The target is an archaeal DNA-binding transcriptional regulator of the PadR family.

Target sequence: MYDLTKFQRDILYVIAGQDEPHGLAIKDELEEYYENEIHHGRLYPNLDEVVDKGLVEKGKVDRRTNYYTITARGQRELEARREWEDQYVGELLSSTE

Starting binder: GRRVLSEGELEREIRRFRRNPYSYYDLIYDILKFEKEAGLYYGLYPYYIYFSSFDRAFAYVIDLLRRNPREFIRRLFERHEEYERYLRRRQ

Predicted starting complex, target first:
């Protein structure tokens, strides 16, 4: 079982919610969510770590730009997190599926 | 120019860098990581270690690119070809 930090989990959500984002797109989305600057020296090592764990696949748009996409394993990690969350707050937060 | 980038390609890359230096951050990170993992002690790798953080290394590389974009953009793309060869050998 992978041992993700809060930041790495947020990275997974952003990647899963966007269509094959590049690093700058992920950075911008996290900065909007946190309402604070995300340094590239924090972002890129954490992106690489979730890639190394098999949760995200890293590909190339061109020689300068990478894209990232959630793997089947990464999707399962997010599903498990959502189920765990729903166990505690499901009734409180939602009357839908 | 060099076979990695034609002269036209290099001029387009210089303009792209000048318009938005952040468009190079993925490439810079990949090269810094490659140099560290492969134990390459020339090129961009010494600057990463010297500054002890990716943020400082990125800023330093961006400064090099601003001062002499023709030389350092060429060097980045040449190193990227080495990186791709390195990855293929690991498959």
């Amino acid at each position: 079982m992978y041992d993700l930090t809060k930041f790495q989990r947020d990275i997974l959500y952003v990647i899963a919610g966007q269509d094959e984002p590049h690093g700058l797109a992920i950075k911008d989305e996290l900065e909007e969510y946190y309402e604070n600057e995300i340094h590239h020296g924090r972002l890129y090592p954490n992106l690489d770590e979730v890639v190394d764990k098999g949760l995200v696949e890293k590909g190339k748009v061109d020689r300068r730009t990478n894209y990232y996409t959630i793997t089947a394993r990464g999707q399962r990690e997010l599903e498990a997190r959502r189920e765990w969350e729903d166990q505690y707050v499901g009734e409180l937060l939602s009357s839908t599926e | 120019g060099r076979r990695v980038l034609s002269e036209g390609e290099l001029e387009r890359e210089i303009r792209r860098f000048r318009r938005n230096p952040y468009s190079y951050y993925d490439l810079i990170y990949d090269i810094l990581k490659f140099e560290k993992e492969a134990g390459l002690y020339y090129g961009l790798y010494p600057y990463y270690i010297y500054f002890s953080s990716f943020d400082r290394a990125f800023a330093y590389v961006i400064d090099l690119l601003r001062r002499n974009p023709r030389e350092f953009i060429r060097r980045l793309f040449e190193r990227h070809e080495e990186y791709e060869r390195y990855l293929r050998r690991r498959q």

All structures and binding outcomes here are computed predictions, not measurements.

What happens with histidine in place of the binder's Tyr29, leucine in place of Lys33 and leucine in place of Phe58? The originals cover the target's His40, Tyr44, Pro45 and Asp48, with Lys33 forming a salt bridge to Asp48. The result is a predicted loss against the parent, the best design so far. No reliable pose emerges, and the three mutations cannot be judged separately.

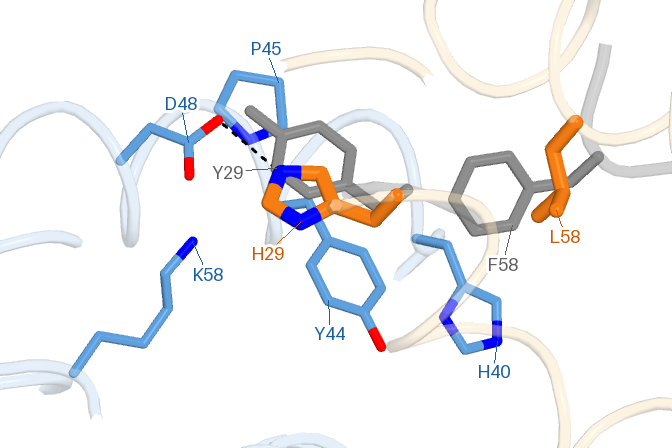
Histidine at 29 and leucine at 58 near target His40, Tyr44, Pro45, Asp48 and Lys58, with old side chains gray, new ones orange and target residues blue. In every panel, a dashed line is a polar contact in that particular model; the text follows the consensus of the predictions, so the two can differ.

What about tyrosine in place of Lys33, the partner of target Asp48? This comes out behind in the prediction. Its pose is uncertain, but neutral tyrosine cannot form the salt bridge, which may explain the loss.

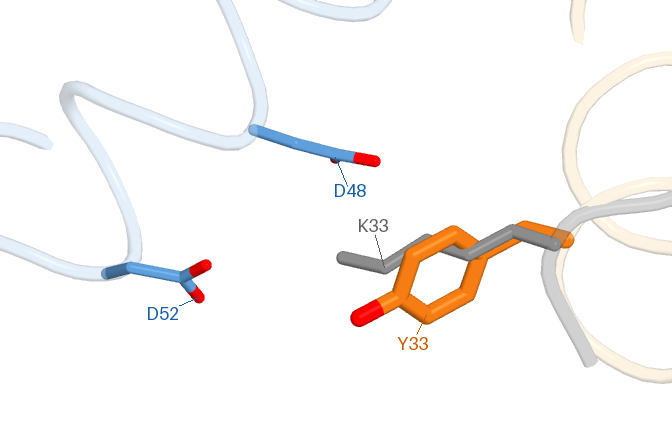
Tyrosine at 33 with target Asp48 and Asp52.

How does the binder fare with tyrosine in place of Glu9 and glutamine in place of Tyr24? Glu9 grazes target Arg63, while Tyr24 rests against Arg64. The pair is predicted to bind far more weakly. Lost aromatic packing could contribute, though there is no trustworthy pose to check.

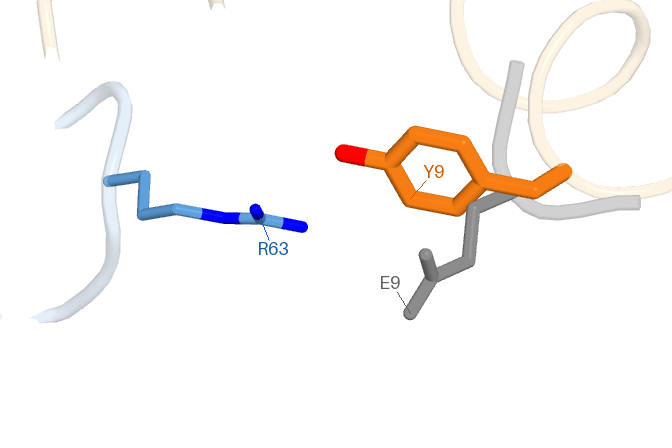
Tyrosine at 9 near target Arg63, with the variant overlaid on the parent's pose.

What does leucine do in place of Phe54, which lies against target Pro45? It brings a predicted gain and is kept. Leucine touches both Pro45 and Gly41, so a smaller, branched side chain may fit this helix surface better.

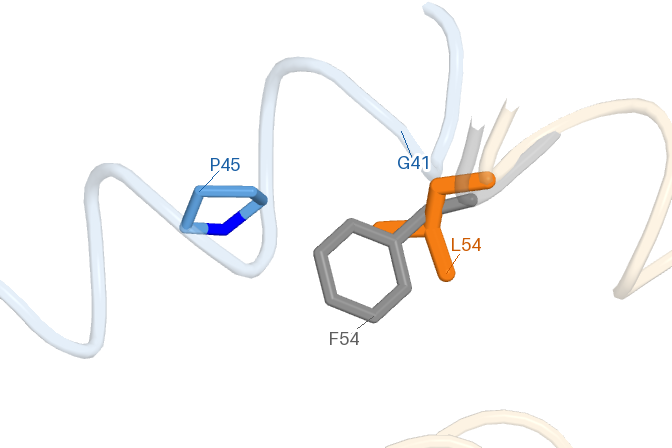
Leucine at 54 with target Gly41 and Pro45.

What follows from tyrosine in place of Asp30, arginine in place of Lys36 and glycine in place of Tyr41? Only Asp30 has steady contacts, forming salt bridges to target Lys58 and Lys60 and a hydrogen bond to Asn66. The variant falls behind in the prediction. Tyr30 merely leans on Lys58, making the lost polar network a plausible cause, though this round does not isolate it.

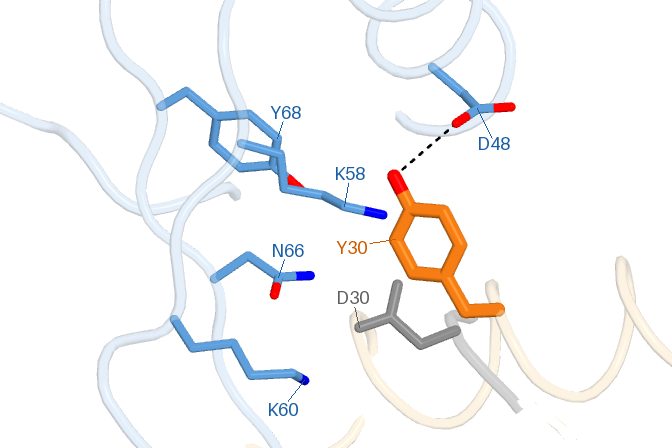
Tyrosine at 30 with target Asp48, Lys58, Lys60, Asn66 and Tyr68.

What about leucine in place of Tyr25, tyrosine in place of Phe51 and phenylalanine in place of His80? Tyr25 sits against target His40 and Tyr44, Phe51 has no lasting contact, and His80 hydrogen-bonds to Lys60 and the Arg63 backbone. The trio is predicted to bind more tightly and becomes the parent. Leu25 keeps both neighbors, Phe80 lies along Lys60 and Arg63, and binder Lys33 gains a salt bridge to Asp52. Nonpolar packing may help, but no single mutation can take the credit.

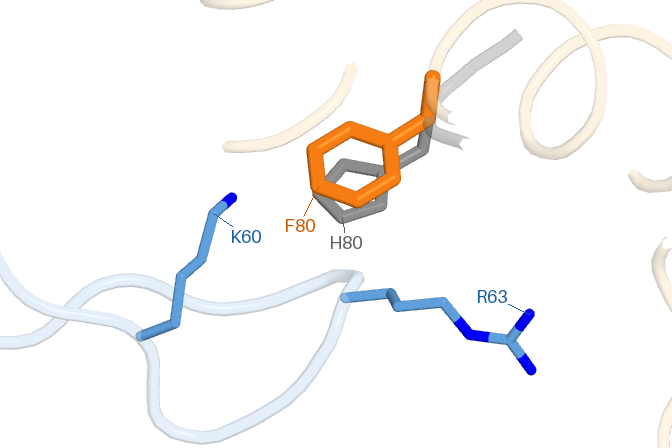
Phenylalanine at 80 with target Lys60 and Arg63.

Does tyrosine in place of Phe80, against target Lys60 and Arg63, make a difference? The prediction is essentially level, so phenylalanine stays. Tyrosine keeps the packing and adds a hydrogen bond to Lys60, perhaps worth little where water competes for it.

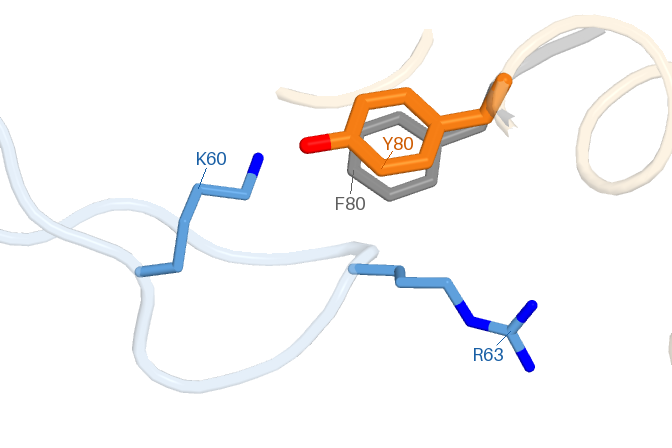
Tyrosine at 80 with target Lys60 and Arg63.

What happens with glutamine in place of Leu27 and tryptophan in place of Asp30? Leu27 packs against target Arg64 and shares a backbone hydrogen bond with it, while Asp30 holds Lys58, Lys60 and Asn66. A large predicted loss follows. Trp30 touches Asp48 and Lys58 and hydrogen-bonds to Tyr68, but the old salt bridges vanish, as does the backbone bond at 27. Either mutation, or both, could be responsible.

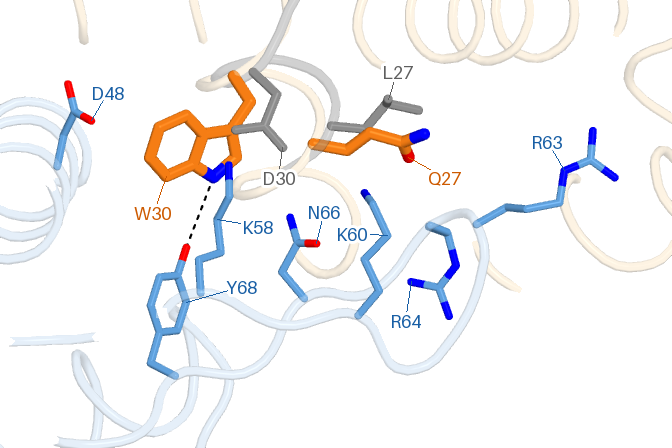
Glutamine at 27 and tryptophan at 30 with target Asp48, Lys58, Lys60, Arg63, Arg64, Asn66 and Tyr68.

How does glutamate fare in place of Leu25, which nestles against target His40 and Tyr44? It comes out far behind in the prediction, despite a new salt bridge to Lys27 and a hydrogen bond to His40. Tyrosine and leucine both work here, suggesting that stripping water from a charge costs more than those bonds repay.

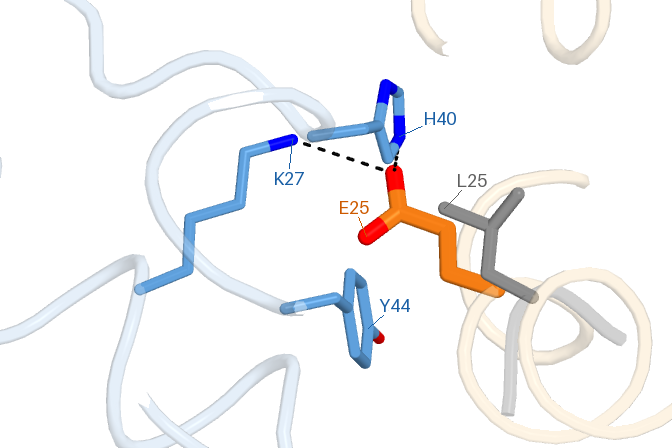
Glutamate at 25 with target Lys27, His40 and Tyr44.

What about isoleucine in place of Leu27, beside target Arg64? It is predicted to bind more weakly. The packing survives but the backbone hydrogen bond disappears, as it does with glutamine. Leucine's shape may be what lets the two backbones meet.

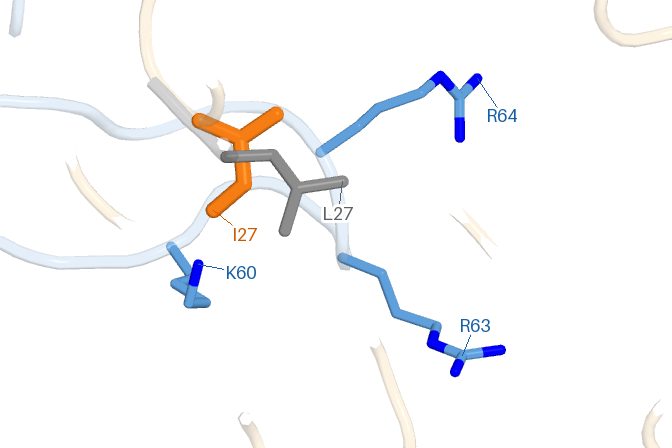
Isoleucine at 27 with target Lys60, Arg63 and Arg64.

What does arginine do in place of Glu13, which forms a salt bridge with target Arg64? The predicted loss is large. No dependable pose is found, but turning attraction into repulsion between two arginines is a likely reason.

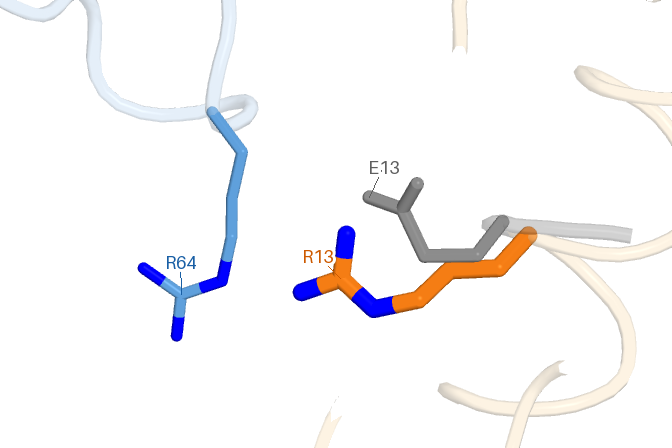
Arginine at 13 with target Arg64.

What about tryptophan in place of Tyr29, now lying against target Tyr44 and Asp48? It comes out ahead in the prediction and is carried forward. Tryptophan spans Tyr44, Pro45 and Asp48 and hydrogen-bonds to Asp48. Its broad ring and NH donor seem to suit a nonpolar patch with an acidic edge.

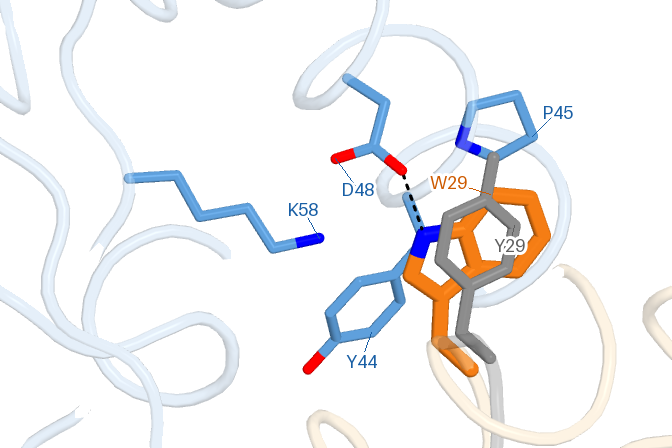
Tryptophan at 29 with target Tyr44, Pro45, Asp48 and Lys58.

How does tyrosine compare in place of Phe77, which rests on target Arg63? Predicted binding is about the same, and the parent stands. The ring still meets Arg63 and binder Glu81 gains a salt bridge to that arginine, but the hydroxyl seems to offer no net benefit.

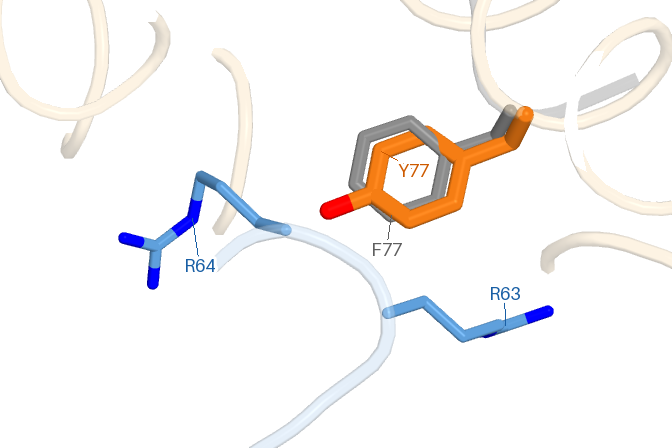
Tyrosine at 77 with target Arg63 and Arg64.

What follows from valine in place of Arg16 and arginine in place of Lys36? Arg16 puts a positive charge near target Arg64, while Lys36 has no steady contact. The pair gives a predicted gain, and both are kept. Val16 only brushes Arg64, and Arg36 makes no lasting contact. Relief of repulsion is plausible, although the mutations are not separated and binder Arg12 now lies near Arg64.

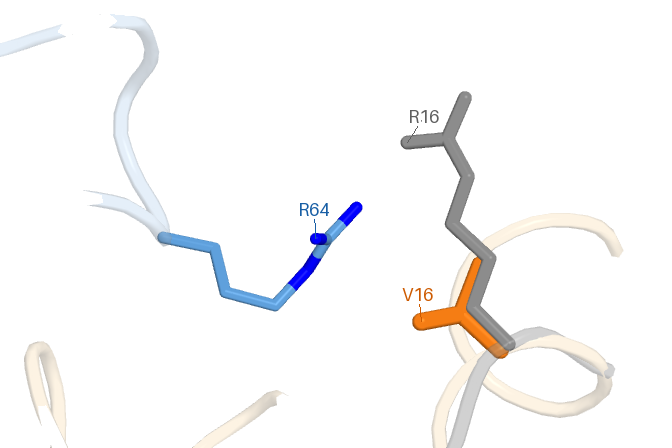
Valine at 16 with target Arg64.

What happens with leucine alone in place of Phe58, which covers target His40, Gly41 and Tyr44? The binder is predicted to hold more weakly. Leucine reaches only His40, suggesting that the full ring is needed to span this patch.

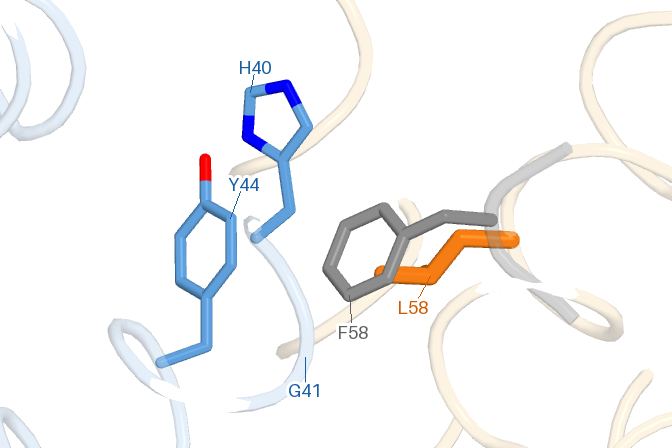
Leucine at 58 with target His40, Gly41 and Tyr44.

What about tryptophan in place of Glu9 and glutamate in place of Ser23, which graze target Arg63 and Arg64 respectively? The prediction hardly moves, and neither is adopted. Both new side chains only skim the target, probably too peripheral to matter much, while binder Val4 loses its backbone hydrogen bond to Arg63.

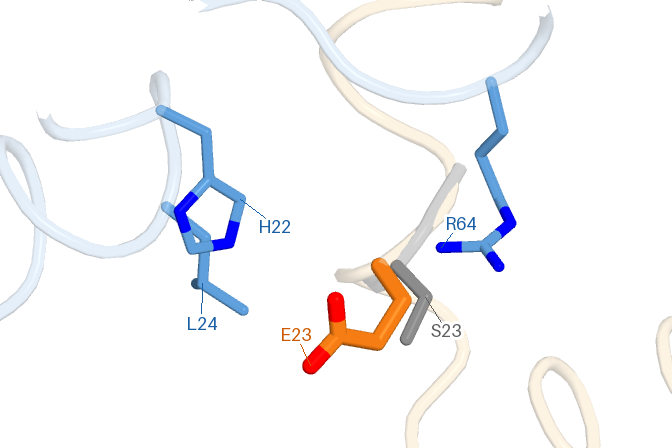
Glutamate at 23 with target His22, Leu24 and Arg64.

How does the binder fare with aspartate in place of Val16, alanine in place of Phe58 and tyrosine in place of Phe77? The originals brush target Arg64, cover His40, Gly41 and Tyr44, and rest on Arg63, respectively. This variant lands far behind in the prediction. Asp16 forms a salt bridge to Arg64 and Tyr77 keeps its contact, but Ala58 scarcely reaches His40. Given the result with leucine at 58, the missing ring is the main suspect, though aspartate's effect is not isolated.

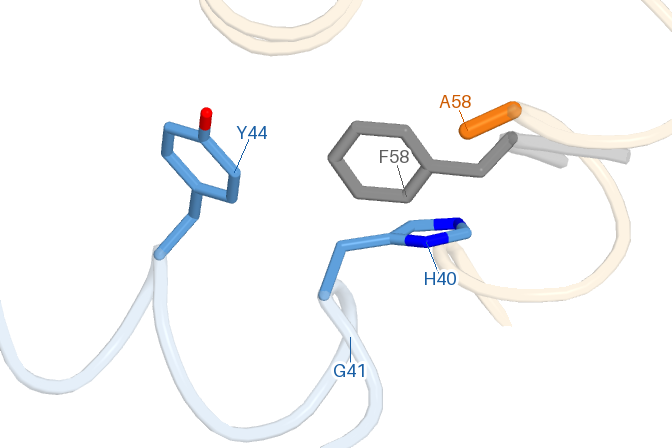
Alanine at 58 with target His40, Gly41 and Tyr44.

The best design overall carries Val16, Leu25, Trp29, Arg36, Tyr51, Leu54 and Phe80. It comes out far ahead of the start in the prediction, with a confidently modelled interface.

Final binder: GRRVLSEGELEREIRVFRRNPYSYLDLIWDILKFEREAGLYYGLYPYYIYYSSLDRAFAYVIDLLRRNPREFIRRLFERFEEYERYLRRRQ

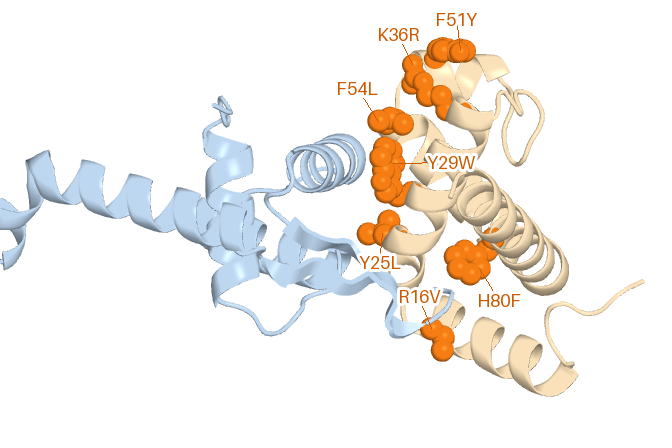
The final complex, with the target pale blue, the binder pale orange and side chains that differ from the start as orange spheres.

The predictions favor nonpolar cover over the target's His40, Gly41, Tyr44 and Pro45, supplied by binder Leu25, Trp29, Leu54 and Phe58. Size needs matching to each site, with leucine preferred at 54 but a large ring at 29 and 58. Binder Asp26 hydrogen-bonds to Tyr44 and Asn66 in the model, although it is never varied.

Around that patch, the predictions favor complementary charges: binder Glu13 for target Arg64, Asp30 for Lys58 and Lys60, and Lys33 for Asp48. Leucine at 27 preserves the backbone bond to Arg64, and either phenylalanine or tyrosine serves at 77 and 80 against Arg63. The changes to avoid are a negative charge at 25, a positive one at 13, a smaller side chain at 58 and, less certainly, a bulky ring at 30. An added salt bridge or hydrogen bond does not by itself ensure a predicted gain.